# Side chains at the interface of a GldH minibinder

The target is the gliding motility lipoprotein GldH from Bacteroidota: MYMKIWNTLGFIAFVAILFTSCDSGRVFDDNKTIVNDAWYFKNTVPFEVQVTDTNALYNIYVNVRINSDYKYSNIFMWLNTTNPEKKTDQRRIEIRLADEGGKWLGNGLGDIYDYQFPVFQKIKFPNSGFYRFELEQNMRDDTLMNVKAVGVRLEKAVE

The starting design is a 65-residue minibinder: MERYTQEDADEVAARRGLKYTKTGRLKERLDELARKNPDAVMALYFFDDDDEEELEAAVEELAAQ

This is the structural model for those sequences.
Amino acid sequence: MYMKIWNTLGFIAFVAILFTSCDSGRVFDDNKTIVNDAWYFKNTVPFEVQVTDTNALYNIYVNVRINSDYKYSNIFMWLNTTNPEKKTDQRRIEIRLADEGGKWLGNGLGDIYDYQFPVFQKIKFPNSGFYRFELEQNMRDDTLMNVKAVGVRLEKAVE
Amino acid sequence: MERYTQEDADEVAARRGLKYTKTGRLKERLDELARKNPDAVMALYFFDDDDEEELEAAVEELAAQ
């Protein structure tokens, strides 16, 4: 039934359009599902990213997906980074999720809202190798409800 | 809808045993300023010994932009 909706010419054109939409500059963009939408504070969510070009400028984002039952207008998180030499850095971030009127600011579909928050812009990495990024929630709930996924995006910045 | 404050976040971090230092607060301030000025070109150092005076100077310089 569904194959009869597509003719060959229409399918080829649709596929070609998809391939012309590139996410250029992306090095890494991964998200991990939070089991049962229940983010326990000791459940640190890890991402490992290989950096090879130490002369490039990068943008680093944190991704958050919530459902509309999330009870705060913002989220505080820690971004913990371990470099190839096993030294660590810890940065706290605040993402505003809703305005003062309670309108969700993310990209929404149904009850789901997506956020991509720029943590660092135009940054160089001093060493090549594997960098470990870990996300950790910093809200008063030991188990923060209604967080569906969290992620990290790394892209090359435009100079 | 409840807005979670920076003071609330500090209290929770302390309750969970997270060390939050003056240099950590300066880095947070620097990151906030850099996000408001996306054309700022500022090398954010990952790791190594934090220099409080260097961080204070960077915050002051970026805040003036």

## The site

The site spreads over the target's strands and neighbouring loops. The binder's N-terminal tail and first helix lie against target Y72, F76 and the N138–D142 loop. Its second helix faces target D89, R91, R92 and F117, and the loop that follows reaches a hydrophobic patch around target F120, I123 and F125.

Every structure and change in binding here is computed, not measured. Each variant is made from the running best, initially the starting design, and compared with it.

## Y20R and E28Y

If the binder takes on Y20R and E28Y, its complex with the target is predicted to form more readily. Binder Y20 rests against target W78 and R92, whereas arginine keeps only R92, despite their like charges. At binder position 28, tyrosine gives up glutamate's salt bridge to target R92 but stays against it, as an aromatic ring often does beside arginine.

Elsewhere, binder Q6 gains a hydrogen bond to target R92 and binder M42 a backbone bond to target K122, while binder F46 leaves target F120 and I123. Neither mutation can be credited alone, and both are carried forward.

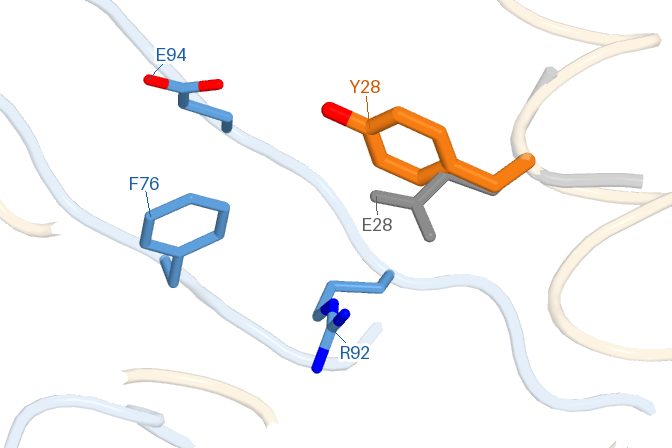
Binder E28Y, with the old side chain in gray, the new one in orange, and target F76, R92 and E94 in blue. These views use one predicted model apiece and draw its polar contacts as dashes; the text follows the consensus of the predictions, so the two can differ.

## A9G

With A9G, the binder is likely far poorer than the running best. Binder A9 sits against target F76, and its backbone hydrogen-bonds to target N138. The glycine variant cannot be placed reliably on the target. Glycine removes the methyl group and adds flexibility, so it may weaken both the packing and the first helix. Alanine stays.

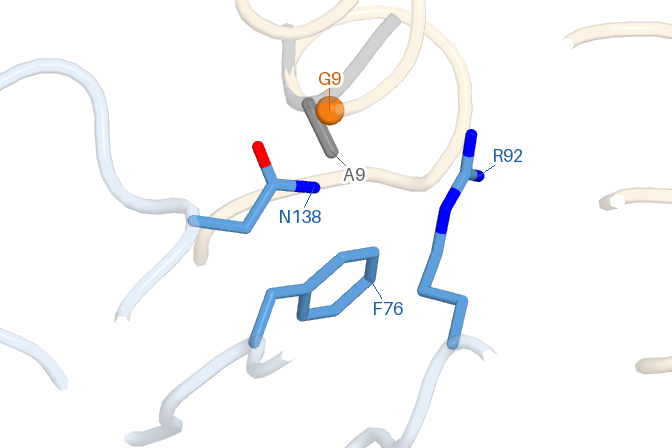
Binder A9G beside target F76, R92 and N138.

## R3H and D10V

Swapping in R3H and D10V is expected to leave a weaker binder. Binder R3 forms a salt bridge with target E94, while histidine instead hydrogen-bonds to target S73 and touches N74. Binder D10 pairs with target R92, which valine only grazes, and binder Q6 loses its bond to that arginine too. Lost charge pairing is a plausible cost, though it cannot be divided between the mutations. Neither is kept.

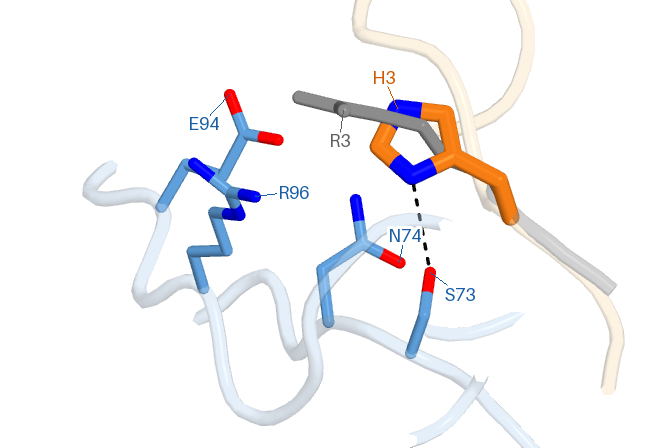
Binder R3H among target S73, N74, E94 and R96.

## A34S and R35E

As a result of A34S and R35E, much predicted affinity is lost. Binder A34 makes only glancing contact with target Q121, but binder R35 lies against target F117 and hydrogen-bonds to the backbone of V119. No dependable bound structure emerges for the variant. Glutamate cannot donate that hydrogen bond, and serine favors a helix less than alanine does, so either could contribute. The pair is dropped.

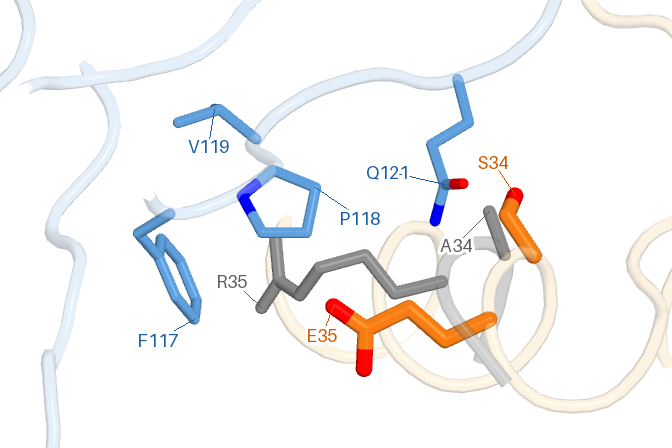
Binder R35E and A34S with target F117, P118, V119 and Q121.

## Q6A and K27R

Following Q6A and K27R, the binder is predicted to bind much more weakly. Binder Q6 touches target F76 and hydrogen-bonds to R92, and alanine scarcely reaches either. At binder position 27, arginine preserves the salt bridge to target D89 but leaves R91. Farther off, binder R35 loses target F117 and V119, and binder M42 its backbone bond to target K122, suggesting a disturbance across the interface. The running best is unchanged.

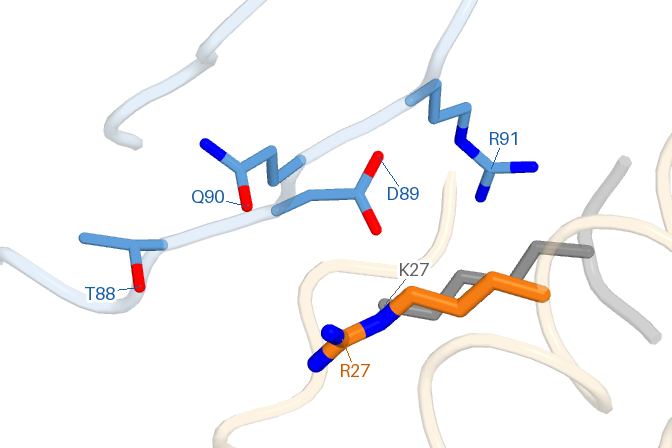
Binder K27R alongside target T88, D89, Q90 and R91.

## Y28M and D48V

With Y28M and D48V, the complex is expected to form less readily. Methionine at binder position 28 keeps target R92 and adds F76 and E94. Valine loses the salt bridge from binder D48 to target K87, although binder D49 takes it over. Backbone bonds from binder M42 to target K122 and from binder L44 to target K124 also disappear, which may outweigh the added packing. Both mutations are set aside.

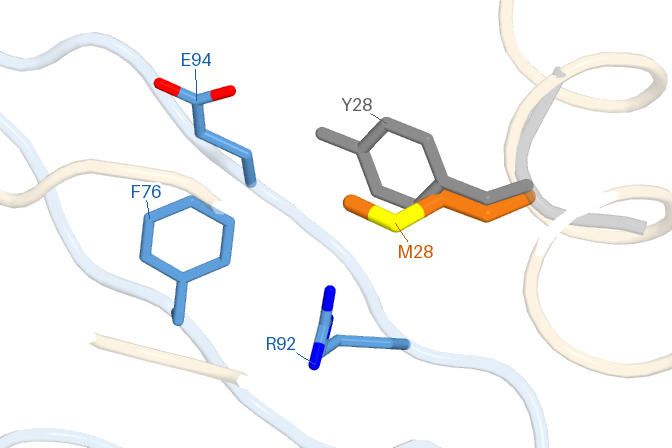
Binder Y28M near target F76, R92 and E94, with the old binder laid onto the new pose.

## A9N

A9N likely makes a far poorer binder than the running best. Asparagine keeps alanine's contact with target F76 and hydrogen-bonds to target R92 and N138, while binder R16 loses its bond to the backbone of target Q137. These contacts do not explain so large a drop. Since glycine also fares badly, alanine may suit this position by being both compact and helix-favoring. It is retained.

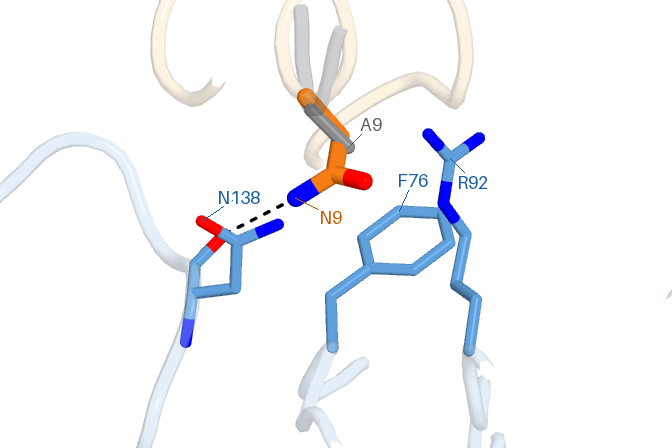
Binder A9N facing target F76, R92 and N138.

## R35I and M42F

Introducing R35I and M42F is predicted to weaken the binder. Isoleucine at binder position 35 only brushes target P118, V119 and Q121, losing arginine's hold on F117 and the V119 backbone. Phenylalanine at binder position 42 preserves the backbone bonds to target K122 and K124. The contacts point toward position 35, but the variant does not isolate it. Neither mutation is adopted.

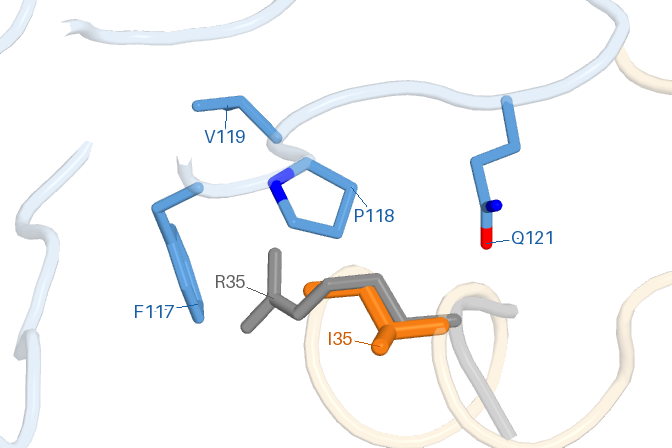
Binder R35I next to target F117, P118, V119 and Q121.

## D10P and M42K

D10P and M42K bring a large loss of computed affinity. In the running best, binder D10 forms a salt bridge with target R92, and binder M42 pairs its backbone with target K122 and K124. The variant's placement is uncertain. Proline removes the charge and may distort the first helix, while lysine may be poorly accommodated in place of nonpolar methionine. Both are discarded.

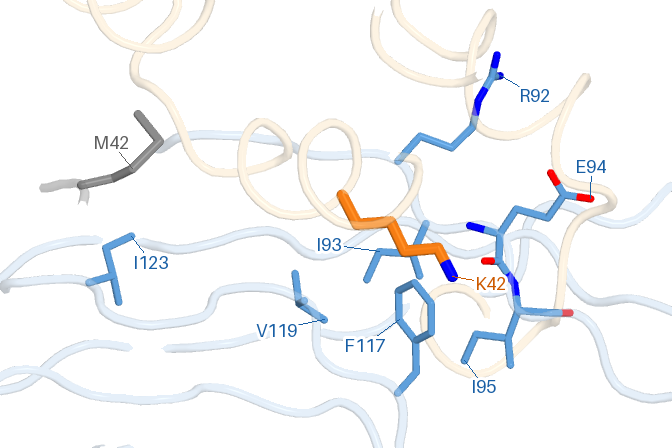
Binder M42K near target R92, I93, I95, F117, V119 and I123, with the variant laid onto the earlier design's pose.

## A13H and R16I

After A13H and R16I, the design is expected to bind far more weakly. Binder A13 lightly touches target W78 and N138. Binder R16 rests on target F41, forms a salt bridge with D142, and hydrogen-bonds to the backbones of Q137, M139 and D141. The variant yields no trustworthy arrangement. Isoleucine cannot supply those polar interactions, and histidine may crowd the space around alanine. The running best stands.

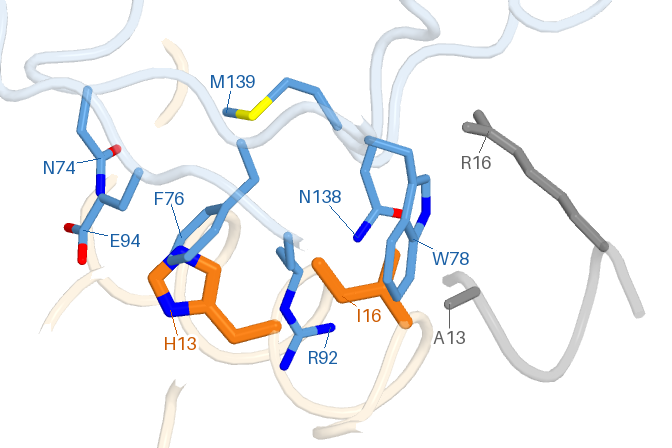
Binder R16I and A13H near target F76, W78, R92, N138 and M139, with the variant laid onto the earlier design's pose.

## G24D

If the binder undergoes G24D, the complex is predicted to form more readily. Binder G24, in the second helix, has no consistent target contact. Aspartate hydrogen-bonds to target Q90, and binder R20 now rests against target W78. The gain plausibly comes from a short acceptor reaching the glutamine amide, perhaps helped by negative charge near the target's arginines. G24D joins the running best.

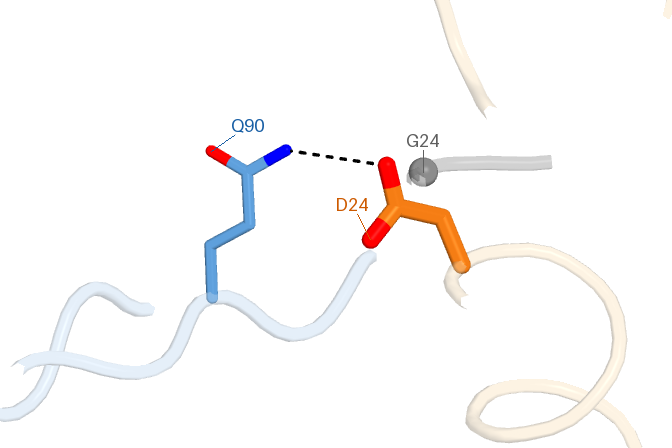
Binder G24D and target Q90.

## Y28E and A40V

Carrying Y28E and A40V, the binder is likely poorer than the running best. Glutamate returns to binder position 28 but only skims target R92, without restoring the starting salt bridge. Binder position 40 stays peripheral, grazing target Q121 and K122 as alanine and only K122 as valine. Losing the ring may matter most, although the pair cannot establish that. Neither mutation is kept.

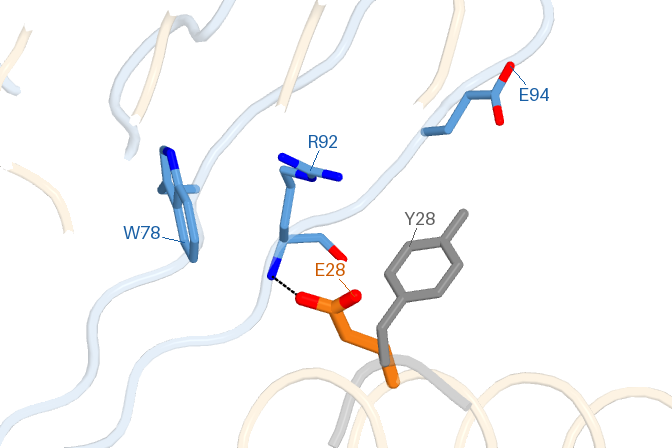
Binder Y28E with target W78, R92 and E94.

## D24Y

Swapping in D24Y leaves a weaker binder in the prediction. Binder position 24 exchanges its hydrogen bond to target Q90 for packing against target W78 and R92. Aspartate outperforms both glycine and tyrosine, suggesting that its polar contact or charge is worth more here than added surface. D24 stays.

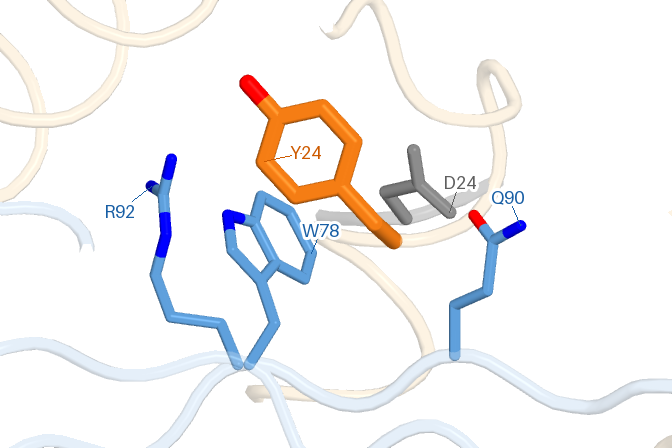
Binder D24Y beside target W78, Q90 and R92.

## D10Y and L18Y

As a result of D10Y and L18Y, predicted affinity falls. Binder Y10 lies against target R92 but lacks aspartate's salt bridge. Binder L18 merely brushes target E136, whereas Y18 contacts target W78, Q90 and E136 and hydrogen-bonds to N80 and E136. Binder R20, meanwhile, leaves target W78. The lost salt bridge may outweigh the richer contacts at position 18, whose separate effect is unknown. Both mutations are dropped.

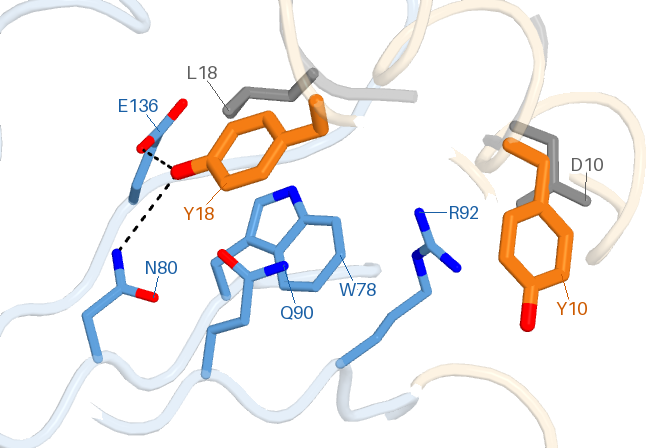
Binder L18Y and D10Y among target W78, N80, Q90, R92 and E136.

## R35H and L62Q

Following R35H and L62Q, modelled binding is much weaker. Histidine at binder position 35 touches target F117, P118 and V119, and its hydrogen bond goes to the backbone of P118 rather than V119. Binder position 62, in the third helix, has no lasting target contact in either form. Binder Y28 and D31 lose their packing against target R92 and R91, respectively, so either mutation may be shifting the second helix. Neither is carried forward.

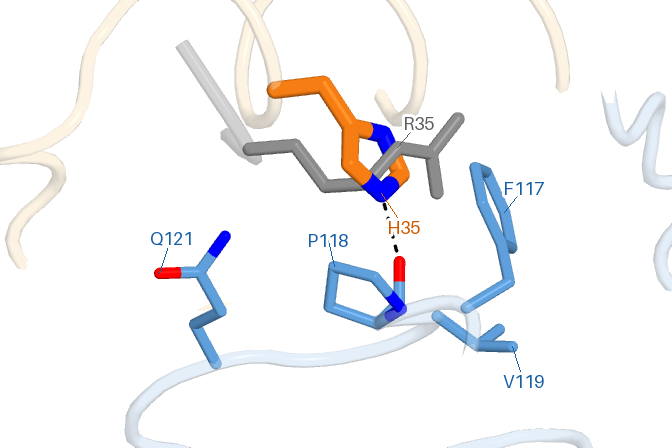
Binder R35H alongside target F117, P118, V119 and Q121.

## L44A and L62A

With L44A and L62A, the complex is expected to form more readily. Binder L44 sits against target F120, I123, F125 and Y131 and pairs its backbone with K124. Alanine instead makes a backbone hydrogen bond to target R91. Binder position 62 remains without a stable target contact.

The loop appears to resettle. Binder A43 meets target F120, binder P38 meets target Q121, and binder D39 forms a salt bridge with target K122 as backbone bonds to that lysine are lost. Binder Y45 occupies the hydrophobic patch. This arrangement may explain the gain, but neither mutation is tested alone. Both enter the running best.

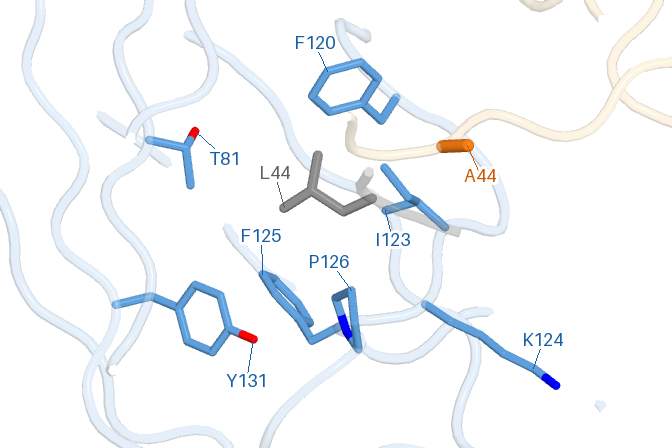
Binder L44A with target F120, I123, K124, F125 and Y131.

## Y28D

Y28D likely gives a poorer binder than the running best. Binder Y28 lies against target R92, which the short aspartate hardly reaches despite its opposite charge. New contacts elsewhere, including a hydrogen bond from binder Q6 to target E94, do not compensate. This single mutation supports the inference that a ring suits the position better than an acid. Tyrosine stays.

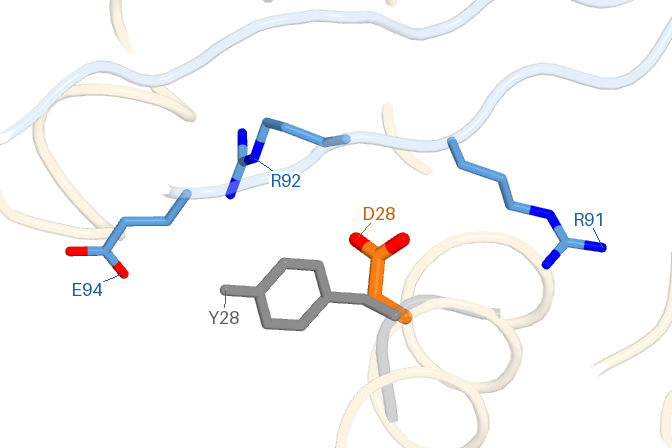
Binder Y28D near target R91, R92 and E94.

## The final design

The best design overall carries Y20R, G24D, E28Y, L44A and L62A. It is predicted to bind far better than the start, with a confidently modelled interface.

Its sequence is: MERYTQEDADEVAARRGLKRTKTDRLKYRLDELARKNPDAVMAAYFFDDDDEEELEAAVEEAAAQ

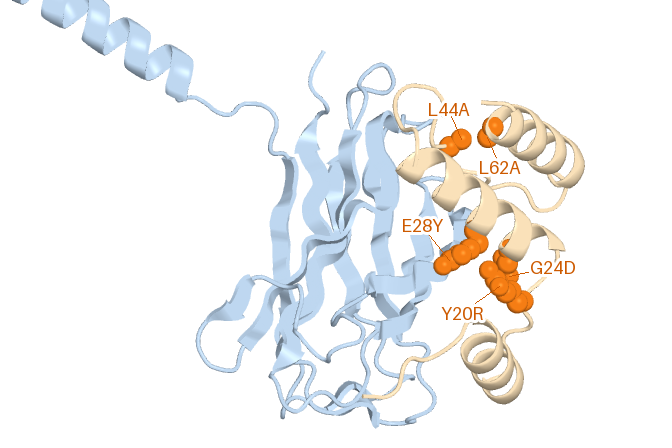
The whole final complex, with the target in pale blue, the binder in pale orange, and side chains that differ from the start as orange spheres.

## What GldH wants from a binder

The predictions favor surrounding target R92 with complementary chemistry: an acid at binder position 10, a hydrogen-bonding glutamine at 6 and a tyrosine at 28. Single mutations support binder Y28, a compact alanine at 9 and an aspartate at 24, although the bond from binder D24 to target Q90 is not evident in the final complex.

Binder R3, R16 and R35 reach target E94, the loop around D142 and the V119 backbone, respectively. Every variant replacing one of these arginines is predicted to bind more weakly, though each also carries another mutation. The target's hydrophobic patch and neighbouring strands are covered by binder Y45 and F47, in a loop where A44 is favored when introduced together with A62.

The predictions argue against glycine or asparagine at binder position 9, tyrosine at 24 and acids at 28, and more tentatively against removing the charges at 3, 10, 16 and 35. They do not reward extra contacts for their own sake, so each new interaction should be weighed against those it displaces.